Interviewer: The target is a MerR family transcriptional regulator from Salinisphaera.

Target sequence: MSDIHAPSLVCEHLPGDHTVSLGQLARACDMHAEWIIELVEHGVIEPAARHRGPQDVTVWYFSTTHLVRARRAARLHRDLAVNTPGLALALELMDEITTLRAELDATRERTPPASARD

Starting minibinder: QEKEAIKALLEEFVRDLIELRRIAGRGSKAVRRKMRKLAIILRMFYDAGVIDRSDKEEIFARIA

This is the structural model for those sequences.
């Protein structure tokens, strides 16, 4: 029972690149930890995994990027009543939007306006 | 009705894709990759009932 001692969950003030635990992520999304596990299993988020101990205990570490993605997923789940596979599709779309914007910005930098005045 | 969030995301993607195609050209590998991904995503959203046929057709017409 005691296990993971979840102290308070004011994690959104963590500075920098601190690693977010599974429990902190679940609380930030107002969801149970099992739901976060489903996001991972369906590829919605892909945490860093570390193997601890001699036997096979895999421990997941989440970043603030995963937190943002999971909170978006929780909003979509609530708004659309979609199951986890549908959330995977919605988040894939969000990821494609992000990379498309990056590609667009990079392409604009390589294509300056005609030598202009100013 | 609650599908407006997905449609807004699709609109963002389509708008930026059209602009990328205008600047980089239809032959761009990046444009083709994103067009294929959009088609797959639209088909999956349609099959799941998140968007209907007219939504899918409207988006395809914008990127044709």
């Amino acid at each position: 029972m005691s296990d993971i001692h979840a102290p308070s969950l004011v994690c959104e003030h963590l500075p920098g690149d601190h690693t977010v635990s599974l429990g902190q992520l679940a609380r930030a999304c107002d969801m149970h930890a099992e739901w976060i596990i489903e996001l991972v299993e369906h590829g919605v988020i892909e945490p860093a995994a570390r193997h601890r101990g001699p036997q096979d205990v895999t421990v997941w570490y989440f970043s603030t990027t995963h937190l943002v993605r999971a909170r978006r997923a929780a909003r979509l789940h609530r708004d659309l009543a979609v199951n986890t596979p549908g959330l995977a599709l919605a988040l894939e779309l969000m990821d494609e939007i992000t990379t498309l914007r990056a590609e667009l910005d990079a392409t604009r930098e390589r294509t300056p306006p005609a030598s202009a005045r100013d | 009705q609650e599908k407006e969030a997905i449609k807004a995301l699709l609109e963002e993607f389509v708008r930026d894709l059209i602009e990328l195609r205008r600047i980089a050209g239809r032959g761009s590998k990046a444009v083709r990759r994103k067009m294929r991904k959009l088609a797959i995503i639209l088909r999956m959203f349609y099959d799941a009932g998140v968007i209907d046929r007219s939504d899918k057709e409207e988006i395809f017409a914008r990127i044709a």

Designer: All structures and binding changes here are computed predictions, not measurements.

Interviewer: What does Lys3→Phe + Ile6→Leu + Leu9→Phe do in the binder's first helix?

Designer: Lys3 grazes target Leu80, Ile6 rests on it, and Leu9 meets target Leu93, Met94 and Ile97. The variant is expected to reduce affinity. It cannot be placed reliably, so contacts offer no explanation.

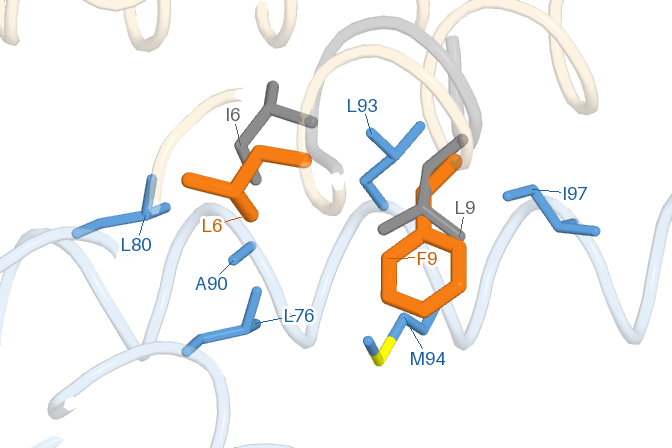
Leu9→Phe and Ile6→Leu overlaid on the earlier pose near target Leu80 and Leu93, with old side chains gray, new ones orange and target residues blue. Only one of the repeated predictions is pictured each time, with dashes for its possible hydrogen bonds; the text goes by what most predictions agree on, which may be fewer bonds.

Interviewer: And Glu2→Ala + Glu12→Asp + Ile41→Phe?

Designer: Glu2 touches target Asp79 and Leu80, Glu12 brushes Ile97, and second-helix Ile41 meets Leu93. This is predicted to be helpful and becomes the running best. Ala2 keeps Leu80, Asp12 has no lasting contact, and Phe41 spans target Glu92, Leu93 and Glu96. Broader packing or less repulsion near Asp79 may contribute.

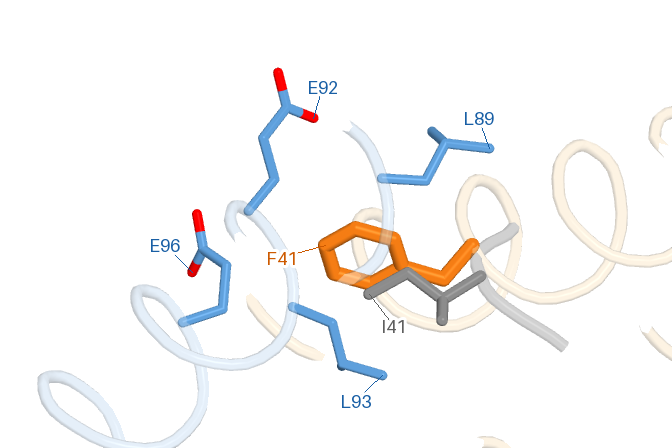
Ile41→Phe beside target Glu92, Leu93 and Glu96.

Interviewer: What about Asp16→Ser + Ala24→Val + Met44→Leu?

Designer: In the first helix, Asp16 salt-bridges target Arg101 and touches Leu100 and Leu104, while Ala24 grazes Thr107. In the second, Met44 meets target Leu89. Predicted affinity is essentially unchanged. Ser16 keeps only Leu100, Val24 rests on Thr107 and Leu44 retains Leu89, so losses and gains may cancel.

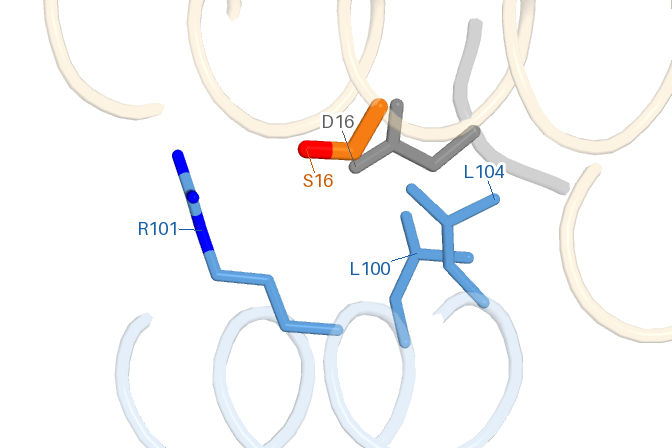
Asp16→Ser near target Leu100, Arg101 and Leu104.

Interviewer: How does Phe13→Leu fare?

Designer: Phe13, midway along the first helix, lies against target Leu93, Glu96, Ile97 and Leu100. The mutation is expected to reduce affinity sharply. No dependable pose emerges; leucine may be too small for this largely hydrophobic patch.

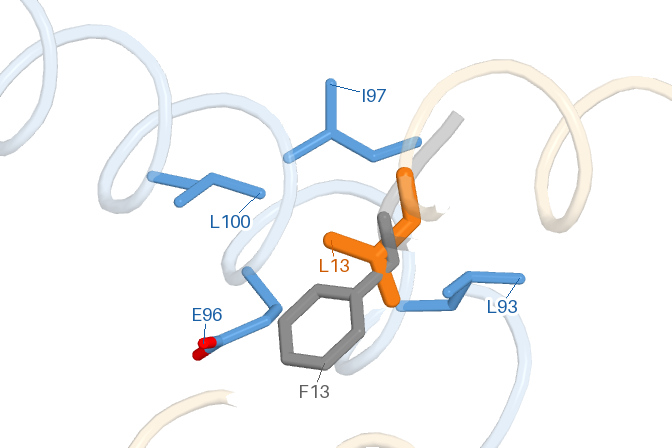
Phe13→Leu among target Leu93, Ile97 and Leu100.

Interviewer: And Phe41→Trp?

Designer: Phe41 covers target Glu92, Leu93 and Glu96. Tryptophan is predicted to be harmful. It keeps those partners, while binder Lys37 gains a salt bridge to target Glu92 and binder Lys34 loses its hydrogen bond to target Thr99. The larger ring may shift the helix.

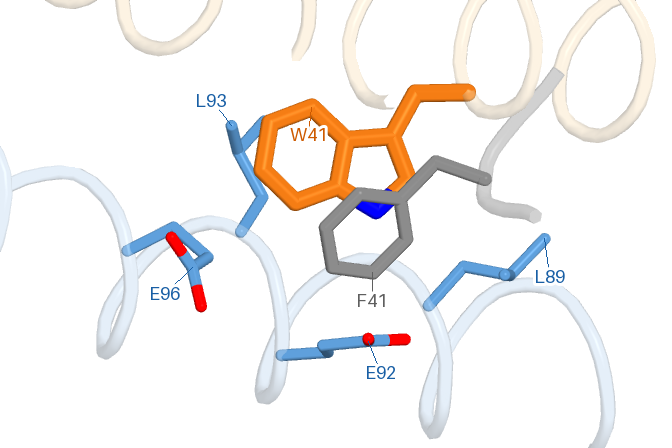
Phe41→Trp beside target Glu92, Leu93 and Glu96.

Interviewer: What about Glu19→Asp + Leu20→Glu + Lys37→Pro?

Designer: First-helix Glu19 touches target Leu104 and salt-bridges Arg108; Leu20 meets Glu103, Leu104 and Thr107. Second-helix Lys37 pairs with target Glu96. The combination is predicted to be very harmful, and its placement is uncertain. Charge against Leu104, or proline distorting the helix, could be responsible.

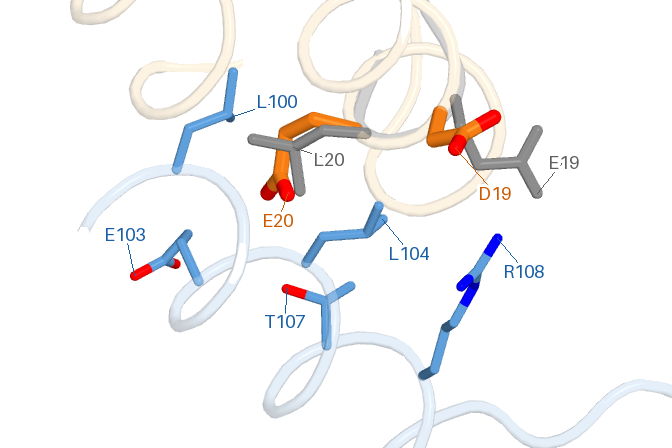
Leu20→Glu and Glu19→Asp overlaid near target Leu104 and Arg108.

Interviewer: How about Ala5→Asp + Leu10→Val + Lys34→Leu?

Designer: Ala5 has no stable partner, Leu10 meets target Leu93, and second-helix Lys34 engages Glu96, Thr99 and Leu100. These mutations are expected to reduce affinity. Asp5 approaches the target's like-charged Asp79, Val10 scarcely reaches Leu93, and Leu34 keeps only Leu100, losing a salt bridge and hydrogen bond. Each could contribute.

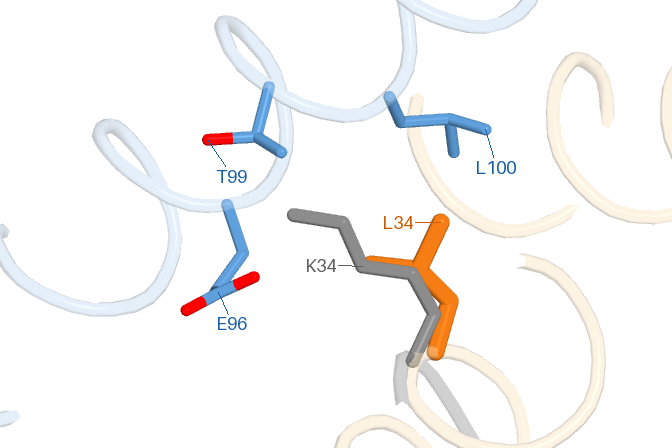
Lys34→Leu near target Glu96, Thr99 and Leu100.

Interviewer: And Asp12→Gln + Asp16→Arg + Lys34→Glu?

Designer: Asp12 lacks a regular contact, while Asp16 and Lys34 salt-bridge target Arg101 and Glu96. This variant is predicted to be harmful. Gln12 and Arg16 reach target Ile97, but Arg16 faces Arg101 and Glu34 faces Glu96, probably turning attraction into repulsion.

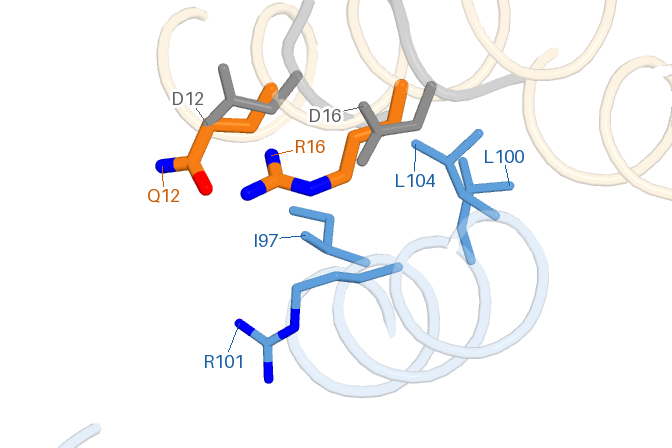
Asp16→Arg and Asp12→Gln beside target Ile97 and Arg101.

Interviewer: What does Leu9→Val do?

Designer: Leu9 nestles against target Leu93, Met94 and Ile97. Valine is expected to reduce affinity greatly, with no trustworthy pose. Since the Phe9 variant also fares poorly, leucine's particular shape may matter.

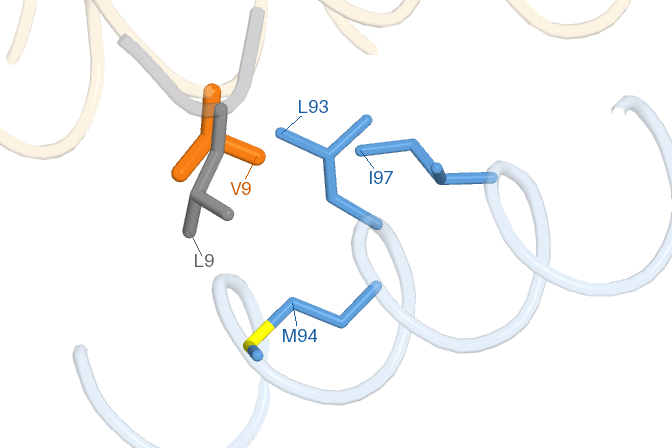
Leu9→Val among target Leu93, Met94 and Ile97.

Interviewer: And Val14→Ala + Asp16→Tyr + Ala24→Leu?

Designer: Val14 makes no consistent contact, Asp16 pairs with target Arg101, and Ala24 skims Thr107. The set is predicted to be harmless, but is not kept. Ala14 stays unengaged, Tyr16 covers target Ile97, Leu100, Arg101 and Leu104, and Leu24 meets Thr107. Binder Lys34 trades target Thr99 for Glu103. Added packing may offset the lost Arg101 bridge.

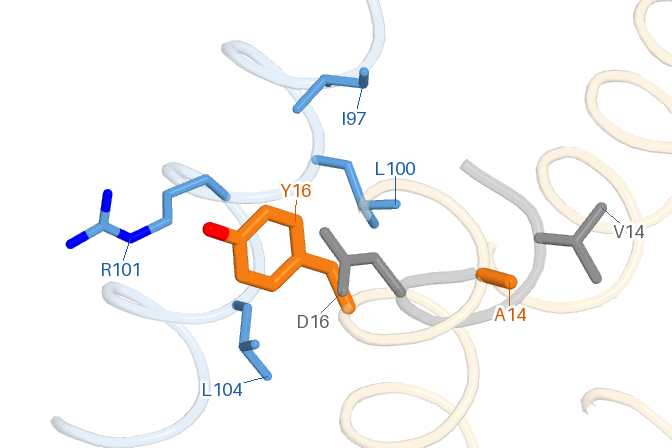
Asp16→Tyr and Val14→Ala with target Leu100 and Arg101.

Interviewer: What about Ala2→Gln + Ala5→Met + Lys37→Phe?

Designer: Ala2 touches target Leu80, Ala5 is unengaged, and Lys37 pairs with Glu96. Together the mutations are expected to reduce affinity. Gln2 keeps Leu80, Met5 reaches target Leu76 and Leu80, and Phe37 touches Glu96 without a salt bridge. These contacts don't single out a cause.

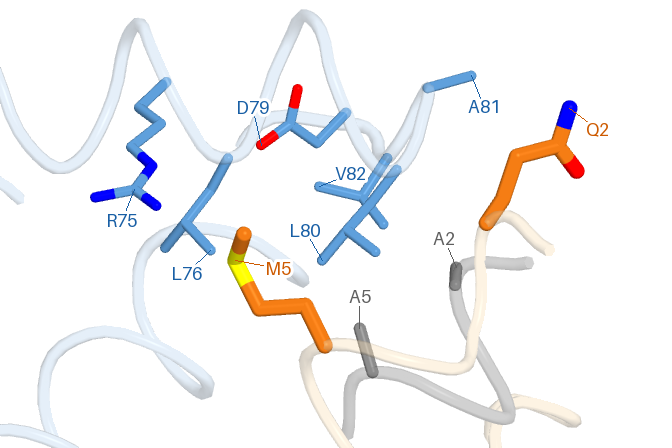
Ala2→Gln and Ala5→Met near target Leu76 and Leu80.

Interviewer: How does Glu19→Ile + Ala24→Ile + Lys37→Tyr fare?

Designer: Glu19 and Lys37 salt-bridge target Arg108 and Glu96, and Ala24 brushes Thr107. The variant is predicted to be very harmful. Its position is unresolved, though losing both charge pairs is a plausible reason.

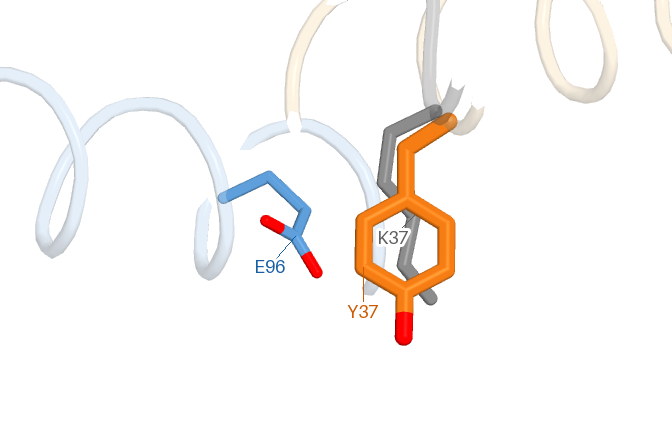
Lys37→Tyr overlaid beside target Glu96.

Interviewer: And Ala2→Leu + Ala5→Val + Leu20→Arg?

Designer: Ala2 meets target Leu80, Ala5 lacks a partner, and Leu20 lies against target Glu103, Leu104 and Thr107. This is expected to reduce affinity steeply, leaving no reliable pose. Both variants with a charge at position 20 suffer, suggesting a hydrophobic preference, though neither isolates it.

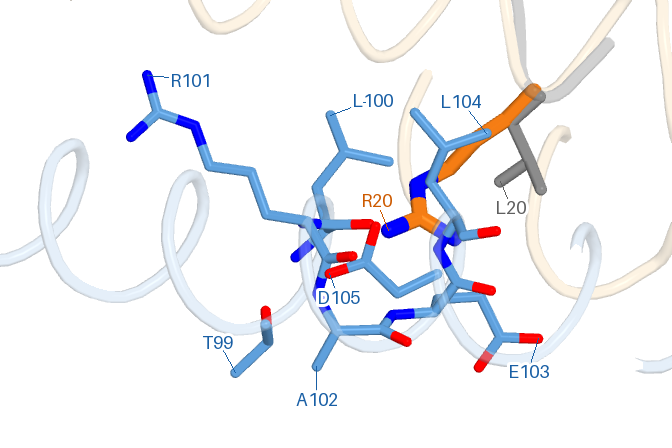
Leu20→Arg overlaid near target Leu100, Glu103 and Leu104.

Interviewer: What about Asp12→Glu + Lys37→Thr + Phe41→Asn?

Designer: Asp12 is unengaged, Lys37 pairs with target Glu96, and Phe41 covers Glu92, Leu93 and Glu96. Expected affinity stays about level. Glu12 reaches target Ile97, Thr37 touches Glu96, and Asn41 only skims Leu89 and Leu93. Binder Ile6 gains target Ala90, so packing elsewhere may compensate for the ring.

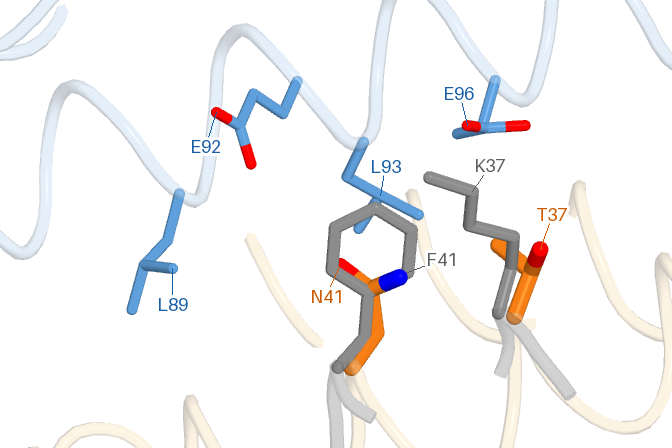
Phe41→Asn and Lys37→Thr near target Leu93 and Glu96.

Interviewer: And Ala5→Phe?

Designer: Ala5, early in the first helix, has no lasting target contact. Phenylalanine is expected to enhance affinity and joins the running best. It reaches target Leu76 and Leu80, probably burying hydrophobic surface beyond alanine's reach, although binder Phe13 loses target Leu93.

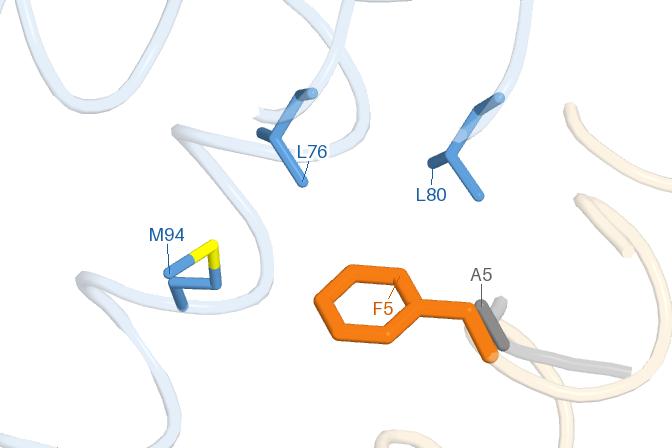
Ala5→Phe beside target Leu76 and Leu80.

Interviewer: How about Ile6→Leu + Lys37→Arg + Met44→Lys?

Designer: Ile6 grazes target Ala90 and Leu93, Lys37 pairs with Glu96, and Met44 rests on Leu89. The trio is predicted to be helpful and is carried forward. Leu6 settles against Ala90, Arg37 bridges target Glu92 and Glu96, and Lys44 keeps Leu89 while pairing with Glu92. Binder Phe13 also regains Leu93. Charge matching and closer packing may both contribute.

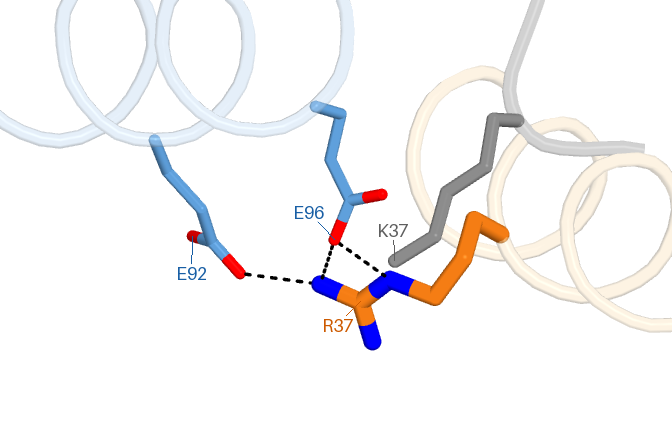
Lys37→Arg beside target Glu92 and Glu96.

Interviewer: What does Arg37→Tyr do?

Designer: Arg37 salt-bridges target Glu92 and Glu96. Tyrosine is predicted to be harmless, leaving the running best unchanged. It loses those bridges but still touches Glu96, while binder Gln1 gains target Leu80. The charge here therefore seems dispensable.

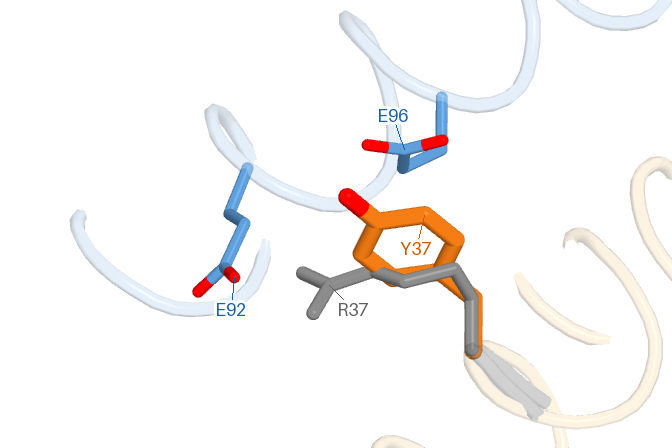
Arg37→Tyr near target Glu92 and Glu96.

Interviewer: And Phe13→Arg?

Designer: Phe13 contacts target Leu93, Glu96, Ile97 and Leu100. Arginine is predicted to be very harmful. It keeps those neighbours and even salt-bridges Glu96, but probably replaces the ring's hydrophobic packing poorly.

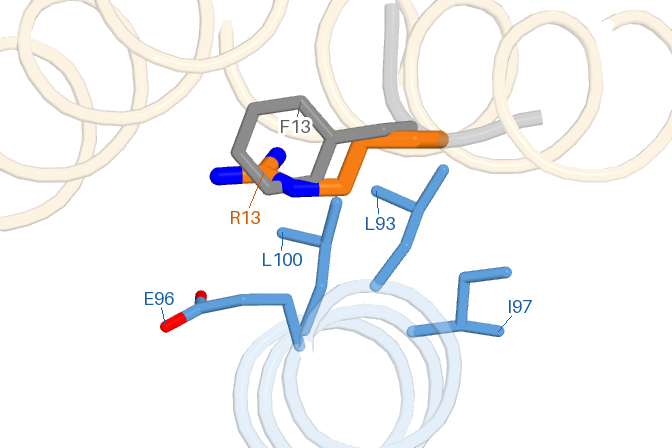
Phe13→Arg among target Leu93, Glu96, Ile97 and Leu100.

Interviewer: Which design is best overall?

Designer: It carries Glu2→Ala + Ala5→Phe + Ile6→Leu + Glu12→Asp + Lys37→Arg + Ile41→Phe + Met44→Lys, together expected to enhance affinity greatly over the start.

Its sequence: QAKEFLKALLEDFVRDLIELRRIAGRGSKAVRRKMRRLAIFLRKFYDAGVIDRSDKEEIFARIA

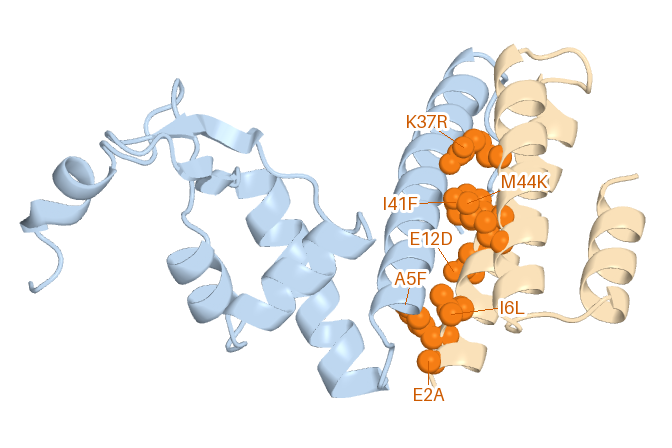
The final complex, with target pale blue, binder pale orange and side chains differing from the start as orange spheres.

Interviewer: What does this target want from a binder?

Designer: The predictions favor a hydrophobic stripe along the binder's first helix: Phe5 against target Leu76 and Leu80, Leu9 against Leu93, Met94 and Ile97, and Phe13 extending to Leu100. Single mutations support each; evidence for binder Leu20 comes only from combinations.

Around that stripe they favor complementary charges, again judging from combinations: binder Glu19 by target Arg108, and binder Lys34 and Lys44 by target Glu96 and Glu92. Binder positions 16 and 37 are more tolerant, and Phe41 fits without appearing essential.

They disfavor shrinking Leu9 or Phe13, charging positions 13 or 20, enlarging Phe41 to tryptophan and, less certainly, facing like charges or putting proline inside a helix.